# Reading a nanobody interface on an Asp23/Gls24 family protein

## The starting complex

The target is an Asp23/Gls24 family envelope stress response protein from the Terrabacteria group; the sequence shown may be one domain of it.

Target sequence: MAEYIVVEKNNELGRIAVNKSVITSIVELSIQEVENAIVIPSTRLKKTTTAKVEKGELSVYIEMNLKFGANVNATCELVQNKVYENLQFMTGLKPKEIMITVVNFEN

The binder is a nanobody of 116 residues, numbered here sequentially along the chain.

Starting design: QVQLVESGGGLVQPRGSLRLSCAASGFTVNDAVMSWYRQAPGKEREMVSTISKGGDKTNYSDSVKGRFTISRDNAKNTVYLHMNSLKPEDTAVYYCNAIYGTRYPWGQGTQVTVSS

A model of the two together, with the target as the first chain:
Amino acid sequence: MAEYIVVEKNNELGRIAVNKSVITSIVELSIQEVENAIVIPSTRLKKTTTAKVEKGELSVYIEMNLKFGANVNATCELVQNKVYENLQFMTGLKPKEIMITVVNFEN
Amino acid sequence: QVQLVESGGGLVQPRGSLRLSCAASGFTVNDAVMSWYRQAPGKEREMVSTISKGGDKTNYSDSVKGRFTISRDNAKNTVYLHMNSLKPEDTAVYYCNAIYGTRYPWGQGTQVTVSS
Repeated sequence: MAEYIVVEKNNELGRIAVNKSVITSIVELSIQEVENAIVIPSTRLKKTTTAKVEKGELSVYIEMNLKFGANVNATCELVQNKVYENLQFMTGLKPKEIMITVVNFEN
Repeated sequence: QVQLVESGGGLVQPRGSLRLSCAASGFTVNDAVMSWYRQAPGKEREMVSTISKGGDKTNYSDSVKGRFTISRDNAKNTVYLHMNSLKPEDTAVYYCNAIYGTRYPWGQGTQVTVSS
């Protein structure tokens, strides 16, 4: 089941929307670019990335793991920055909020 | 309010054993990633051991594997670090930490001193 986030564009050809699965892919790519951050893949039963729009403002909620011994705050901030940069670059979306939950540590 | 309180530190001889306790209030330890860290004089704080939400995964630093065991008692809302075969290099202040949603509380620390 596909869900879309409408990019707030008003033009004579219609509207431009981004599939939420694209948001998930960009988030997973961004996590992979950050040392010590580990993707938890989304499955049909459990989504580890959620995107919501309220009053025209995008919020992204991310579950991920960290390598054992990683600096939690520093790594999470790097992921937030990378997700923001990649979302803006690839889709033009500017999230208001990127919330990260660390679920576990891995070796 | 969310709080962690460590106890059980002390002076112990090499090859001795000690059990540290981390009592939590304001949240259920089973719903958090619980960790033990330590900081020796002049060194940075380092991660020692973690136990996952639900307790199905544990991790240990290489320096403590086989000697330390992290465990959880949900009825007492407490996490333990069982330390065996203690060495002088284990001397440090030991801190309990939780990752509970977006909250990252720390305890005050408990001193462990292993003297030869």

Both the structures and the effect of every change are inferred from computer prediction, not measured, so whether any of these designs really binds is unknown.

In the starting model, the nanobody sits on a largely greasy patch. Target Phe105, near the end of a strand, is its hub: binder Val33 (first loop), Met47 (framework), Thr50 (second loop) and Ile99 (third loop) all pack against it. Target Phe68, in a loop, meets binder Met47, Thr50, Asn59 and Ser61. Asn59 also uses its side chain to hydrogen-bond the backbone of target Phe105, and it hydrogen-bonds target Asn107. On the target's helix, Val72 meets binder Ile99 and Tyr104.

## The third loop and its neighbours

Mutant 1 carries Ile99Val. Ile99 lies in the third loop and packs on target Val72, Val102 and Phe105. Is Ile99Val bad news for binding?

Result: No, good news: predicted binding rises, and this mutant becomes the best design so far. Val99 keeps all three contacts, while binder Val33 now reaches target Val102, Ser52 reaches Asn104 and Lys53 reaches Thr101. Perhaps the slightly smaller side chain lets the neighbours settle closer.

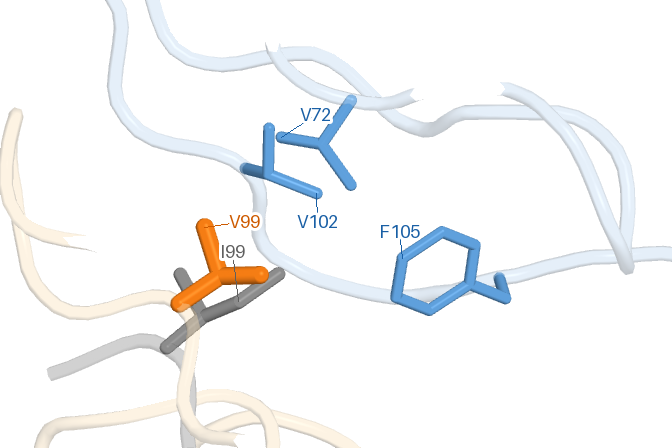
Ile99Val, with the old side chain in gray, the new one in orange and target Val72, Val102 and Phe105 in blue. Here and below, any dashes link polar atoms that lie close in one sampled model; the text goes by what most predictions agree on, which may be fewer bonds.

Mutant 2 carries Asn59Val/Tyr104Thr. Asn59, in the second loop, packs on target Phe68 and hydrogen-bonds both the backbone of Phe105 and Asn107. Tyr104, in the third loop, packs on target Val72 and Asn73. What happens to binding of the target when the binder carries both substitutions?

Result: Binding probably deteriorates, by a large margin, and the best design so far stands. The model gives no trustworthy placement, so there are no new contacts to read. Valine's side chain cannot hydrogen-bond, and threonine lacks an aromatic ring; either loss could contribute, and the pair cannot be separated.

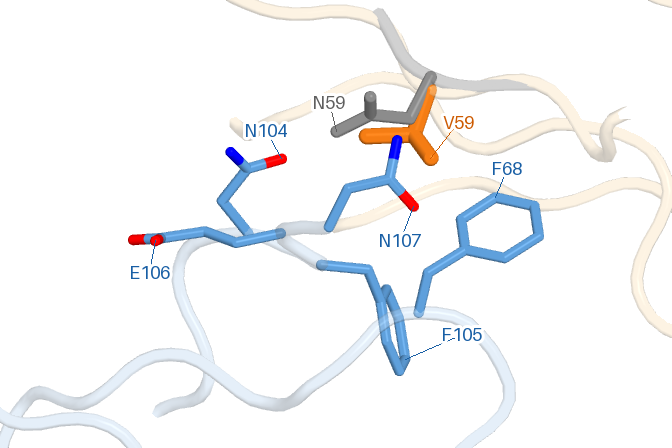
Asn59Val laid onto the earlier design's pose, near target Phe68, Asn104, Phe105, Glu106 and Asn107.

Mutant 3 carries Lys57Tyr/Tyr104Ser. Lys57, in the second loop, packs on target Asn104; Tyr104 packs on Val72 and Asn73. Is this mutant predicted to strengthen or weaken binding?

Result: Predicted to weaken it, severely; the best design so far is unchanged. Again the model commits to no reliable interface. Serine is far smaller than tyrosine and has no ring to lay against the helix, which may matter, but Lys57Tyr could be responsible too.

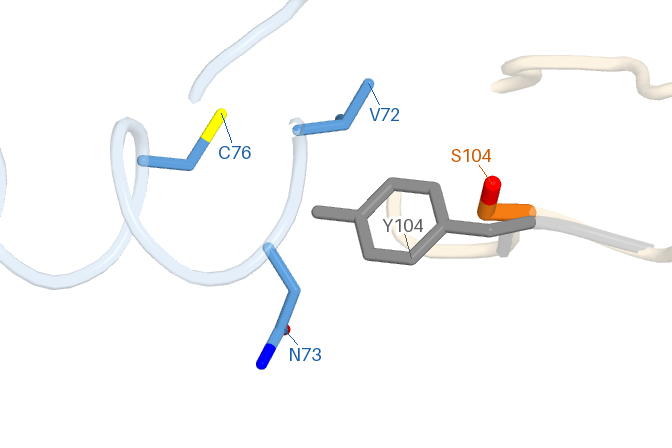
Tyr104Ser laid onto the earlier design's pose, near target Val72, Asn73 and Cys76.

## The first loop

Mutant 4 carries Val33Ile/Ser35Thr. Val33 packs on target Val102, Val103 and Phe105, while Ser35 only grazes Phe105. Relative to the best design so far, what is the expected binding outcome?

Result: Likely impaired, and by a wide margin, so the mutant is dropped. Ile33 keeps the old contacts and adds target Asn104; Thr35 still only grazes Phe105. The losses are next door: Ser52 leaves target Asn104, and Lys53 loses both Thr101 and its backbone-to-backbone hydrogen bond with Val103. Both new side chains are bulkier, so crowding is a plausible cause, though not one that can be pinned on either substitution.

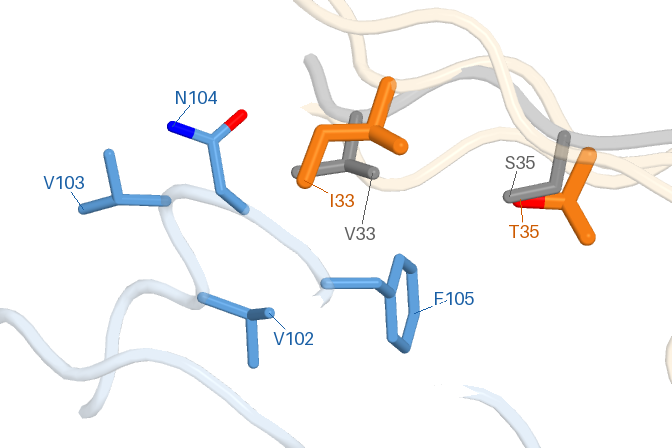
Val33Ile/Ser35Thr, near target Val102, Val103, Asn104 and Phe105.

## The second loop

Mutant 5 carries Thr50Trp. Thr50 is a small residue packed on target Phe68 and Phe105. How does this mutant compare with the best design so far in its affinity for the target?

Result: It is predicted to fall far short, and the best design so far stays in place. No dependable pose emerges. Tryptophan is much larger than threonine, and there is probably no room for it between the binder and the two phenylalanines.

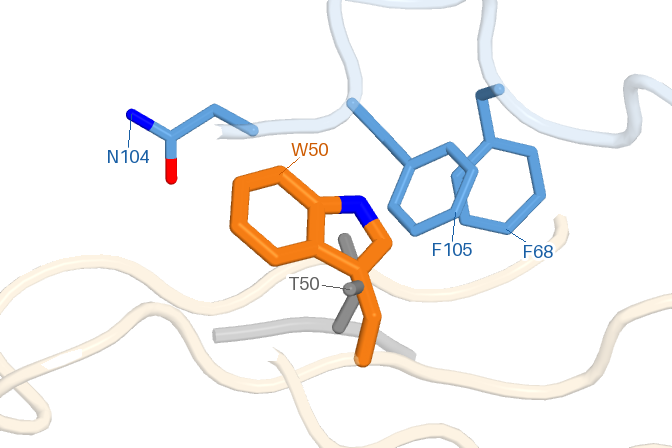
Thr50Trp, near target Phe68, Asn104 and Phe105.

Mutant 6 carries Lys53Tyr/Asn59Arg. Lys53 packs on target Thr101 and Val103 and shares a backbone-to-backbone hydrogen bond with Val103. Asn59 has its contact with Phe68 and its hydrogen bonds to the Phe105 backbone and Asn107. How would you characterise the effect on binding?

Result: Unfavourable: predicted binding suffers badly, and nothing is carried forward. The interface is not resolved with any certainty. Arginine can hydrogen-bond, so polarity alone does not seem to satisfy position 59; its greater length and charge may be the trouble. Lys53Tyr may share the blame.

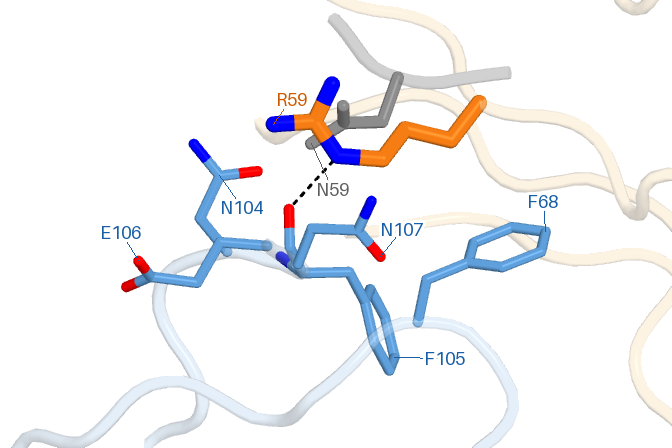
Asn59Arg, near target Phe68, Asn104, Phe105, Glu106 and Asn107.

## The third loop against the helix

Mutant 7 carries Tyr104Phe, which removes only a hydroxyl group. Tyr104 packs on target Val72 and Asn73. Is Tyr104Phe bad news for binding?

Result: No, it is neutral news: predicted binding stays about the same, and the best design so far is kept. Phe104 packs on the same two target residues. The aromatic ring, rather than the hydroxyl, seems to do most of the work here.

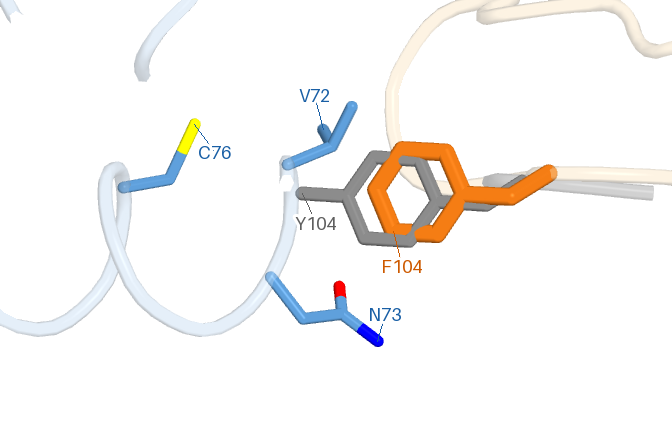
Tyr104Phe, near target Val72, Asn73 and Cys76.

Mutant 8 carries Val99Ser. Val99 packs on target Val72, Val102 and Phe105, all greasy. What happens to binding when serine takes its place?

Result: Binding probably deteriorates, and heavily; the best design so far remains. The model no longer offers a believable arrangement. Serine is small and polar, so it likely gives up the hydrophobic packing this pocket rewards.

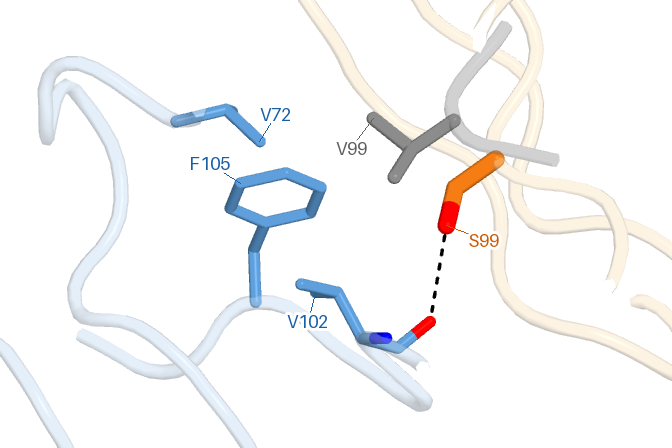
Val99Ser, near target Val72, Val102 and Phe105.

Mutant 9 carries Val99Phe, which keeps the same position greasy but makes it much larger. Is this mutant predicted to strengthen or weaken binding to the target?

Result: Predicted to weaken it, again by a large margin, so Val99 stays. Phe99 still packs on target Val72 and Val102 and picks up Cys76, but it loses Phe105, and binder Lys53 loses Thr101. Greasiness is evidently not enough; the ring is probably too big for the space.

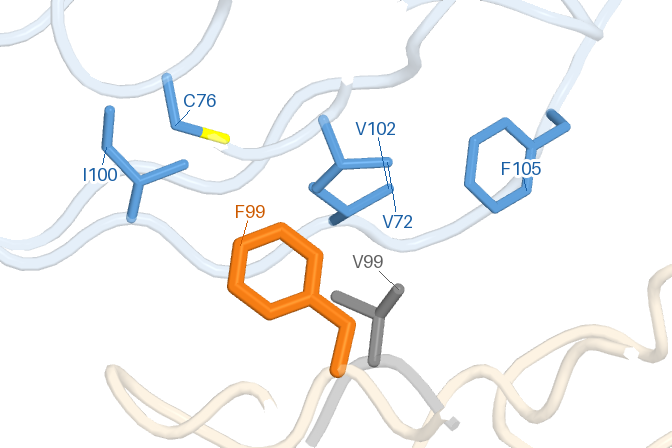
Val99Phe, near target Val72, Cys76, Ile100, Val102 and Phe105.

## The second loop along the strand

Mutant 10 carries Ser52Thr/Lys53Phe. Ser52 packs on target Asn104; Lys53 packs on Thr101 and Val103 and holds its backbone hydrogen bond with Val103. What is the expected outcome relative to the best design so far?

Result: Likely impaired, to a large degree, and the mutant is set aside. No new contacts can be read with confidence. Phenylalanine is bulky and rigid beside the strand, which may disturb the fit, but Ser52Thr is not tested separately.

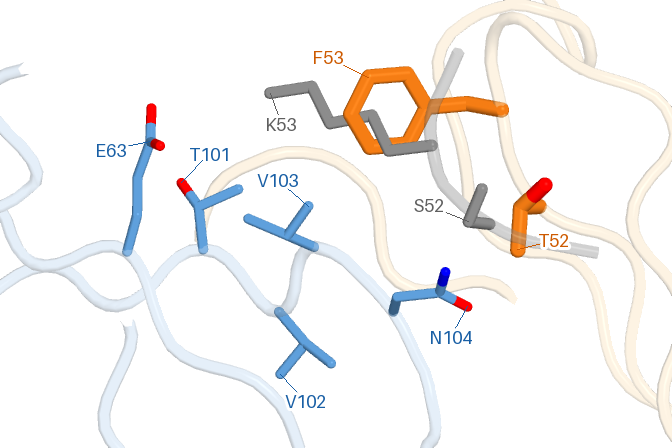
Ser52Thr/Lys53Phe, near target Glu63, Thr101, Val102, Val103 and Asn104.

Mutant 11 carries Asn59Phe alone. Asn59 packs on target Phe68 and hydrogen-bonds the Phe105 backbone and Asn107. Might an aromatic ring next to Phe68 do better? How does the mutant compare in its affinity for the target?

Result: It is predicted to fall far short of the best design so far, which is retained. The predicted pose cannot be relied on. With no other substitution present, the loss belongs to position 59: phenylalanine is larger, and its side chain cannot replace asparagine's hydrogen bonds.

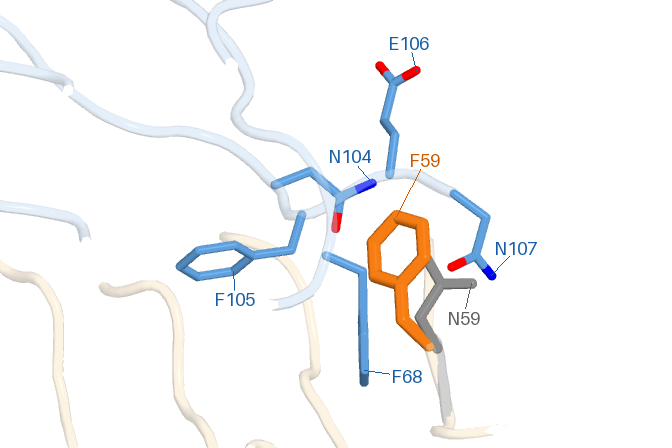
Asn59Phe laid onto the earlier design's pose, near target Phe68, Asn104, Phe105, Glu106 and Asn107.

## Between the third and second loops

Mutant 12 carries Val99Ile/Tyr100Trp. Val99 has its three contacts with target Val72, Val102 and Phe105; neighbouring Tyr100 has no steady contact with the target. How would you characterise the effect on binding?

Result: Unfavourable: predicted binding suffers plainly, and the best design so far holds. Ile99 makes the same three contacts and Trp100 still finds no steady one. Elsewhere, Val33 loses target Val102, and Lys53 loses Thr101 and its backbone hydrogen bond with Val103. Added bulk in the third loop may push the neighbours away, but the two substitutions cannot be told apart.

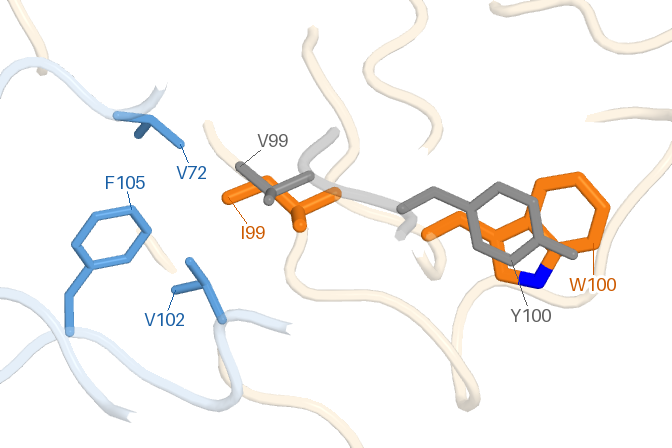
Val99Ile/Tyr100Trp, near target Val72, Val102 and Phe105.

Mutant 13 carries Asn59Leu/Tyr104Arg. Asn59 contributes its packing on Phe68 and its two hydrogen bonds, and Tyr104 its packing on Val72 and Asn73. Is this pair bad news for binding?

Result: Yes, predicted binding suffers greatly, and neither substitution is kept. The model finds no convincing interface. Leucine's side chain cannot hydrogen-bond and arginine is not aromatic, so either could hurt.

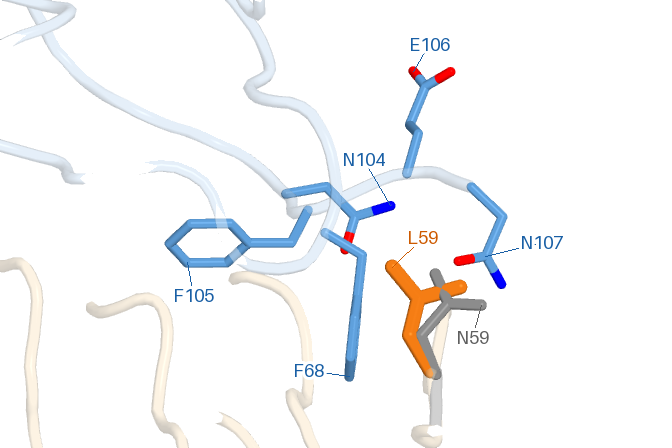
Asn59Leu laid onto the earlier design's pose, near target Phe68, Asn104, Phe105, Glu106 and Asn107.

## Position 53 and its surroundings

Mutant 14 carries Lys53Ala. Lys53 packs on target Thr101 and Val103, and its backbone hydrogen-bonds that of Val103. What happens to binding when the side chain is cut back?

Result: Binding probably deteriorates, plainly though not drastically, so Lys53 stays. Ala53 keeps the backbone hydrogen bond but loses the packing. The side chain itself therefore seems to contribute, and alanine is likely too short to replace it.

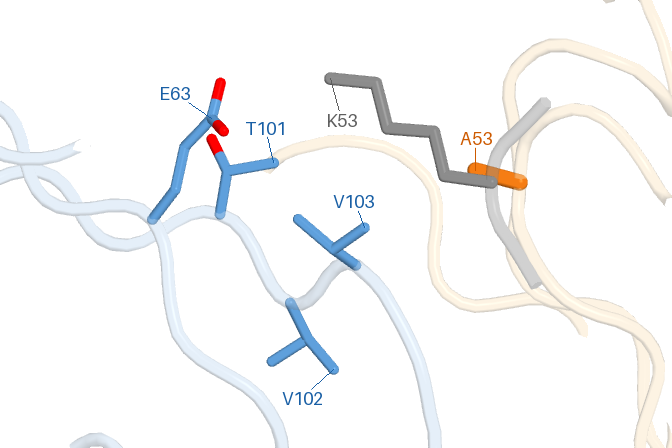
Lys53Ala, near target Glu63, Thr101, Val102 and Val103.

Mutant 15 carries Ser52Trp. Ser52 is small and packs on target Asn104. Is the mutant predicted to strengthen or weaken binding?

Result: Predicted to weaken it, by a large margin; the best design so far is untouched. No firm pose results. Tryptophan is probably far too large for a place that serine fills.

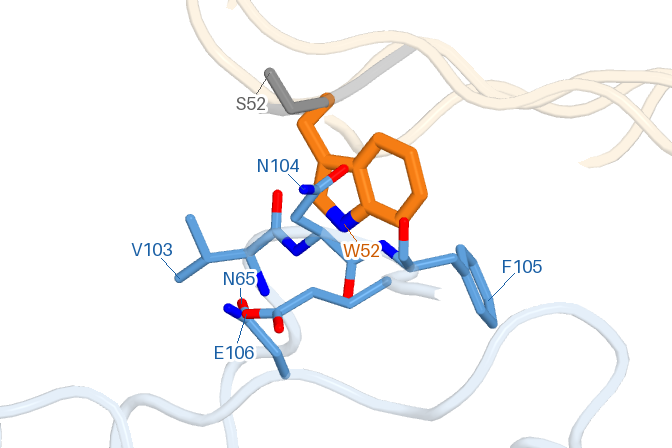
Ser52Trp laid onto the earlier design's pose, near target Asn65, Val103, Asn104, Phe105 and Glu106.

Mutant 16 carries Lys53Leu, trading a charged chain for a greasy one where lysine touches Thr101 and Val103. What is the expected binding outcome relative to the best design so far?

Result: Likely improved, and this mutant becomes the best design so far. Leu53 keeps the backbone hydrogen bond and the packing on Val103, though not the contact with Thr101. A hydrophobic side chain plausibly suits the valine better.

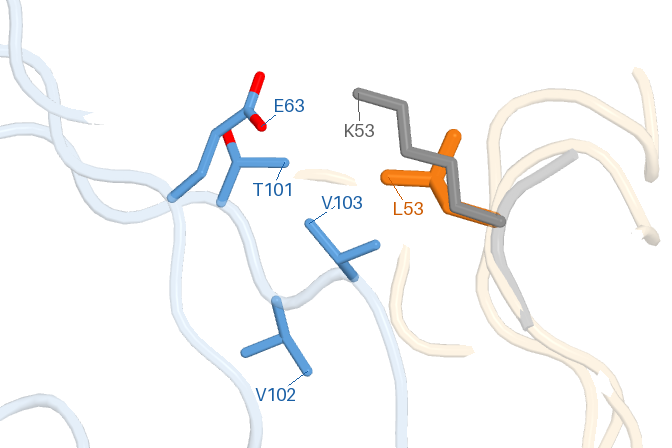
Lys53Leu, near target Glu63, Thr101, Val102 and Val103.

Mutant 17 carries Val33Ala/Leu53Arg. Val33 packs on target Val102, Val103 and Phe105; Leu53 packs on Val103 and shares the backbone hydrogen bond with it. How does this mutant compare in its affinity for the target?

Result: It is predicted to outperform the best design so far and takes its place. Ala33 keeps its three contacts and gains a backbone-to-backbone hydrogen bond with Val102. Arg53 keeps both of its links to Val103 and adds a salt bridge with target Glu63, despite sitting near the like-charged Lys46. Ser35 now packs on Phe105, while Val99 trades Val72 and Phe105 for Cys76 and Ile100. The opposite charges at 53 and 63 offer a likely reason, but the two substitutions are not separated.

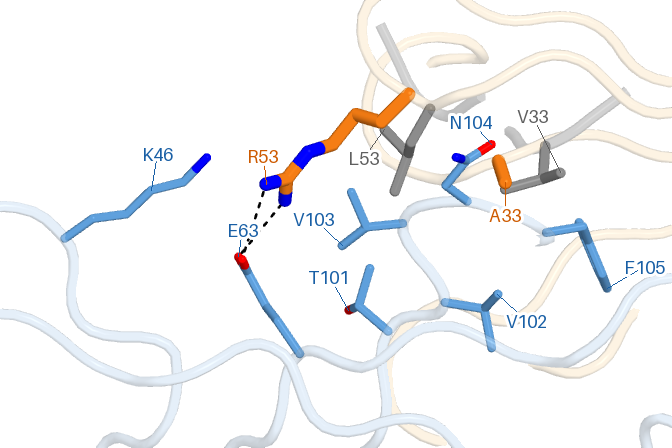
Val33Ala/Leu53Arg, near target Lys46, Glu63, Thr101, Val102, Val103, Asn104 and Phe105.

## What this target wants from a binder

The overall best design is this last mutant, predicted to be far better than the start. It differs from the start by Val33Ala, Lys53Arg and Ile99Val.

Final design: QVQLVESGGGLVQPRGSLRLSCAASGFTVNDAAMSWYRQAPGKEREMVSTISRGGDKTNYSDSVKGRFTISRDNAKNTVYLHMNSLKPEDTAVYYCNAVYGTRYPWGQGTQVTVSS

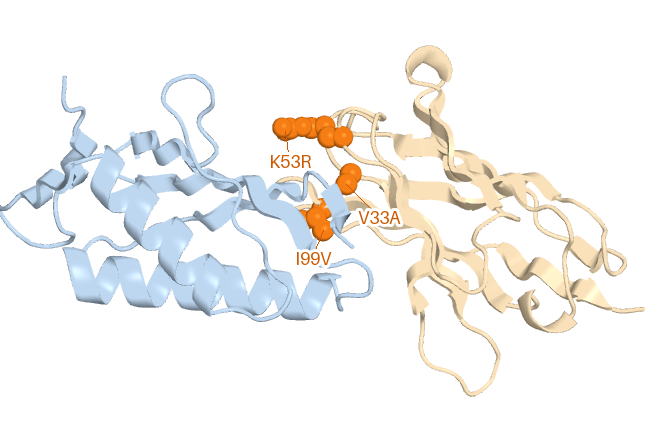
The whole final complex, with the target in pale blue, the binder in pale orange and the side chains that differ from the start as orange spheres.

The predictions favor a binder that fits closely around target Phe68 and Phe105, runs along the strand from Ile100 to Phe105, and rests its third loop on the helix.

Position 99 favors a mid-sized greasy side chain: valine does better than isoleucine, while serine and phenylalanine each cost a great deal. Position 59 favors asparagine, which is compact and able to hydrogen-bond; phenylalanine alone is heavily penalised, and valine, leucine and arginine fare badly in pairs. Positions 50 and 52 favor small residues, since tryptophan is strongly disfavored at each.

Position 53 favors a side chain with reach. Alanine is too little, leucine helps, and arginine, which can pair with target Glu63, appears in the best design, though alongside Val33Ala. Tyrosine and phenylalanine appear there only in poor pairs. Position 33 seems to prefer small residues, but both of its substitutions came with partners, so that lesson is tentative. At position 104, phenylalanine matches tyrosine, so an aromatic ring looks sufficient; threonine, serine and arginine were tried only in losing pairs.

Above all, the predictions warn against bulk beside the target's phenylalanines and against losing the hydrogen bonds of Asn59.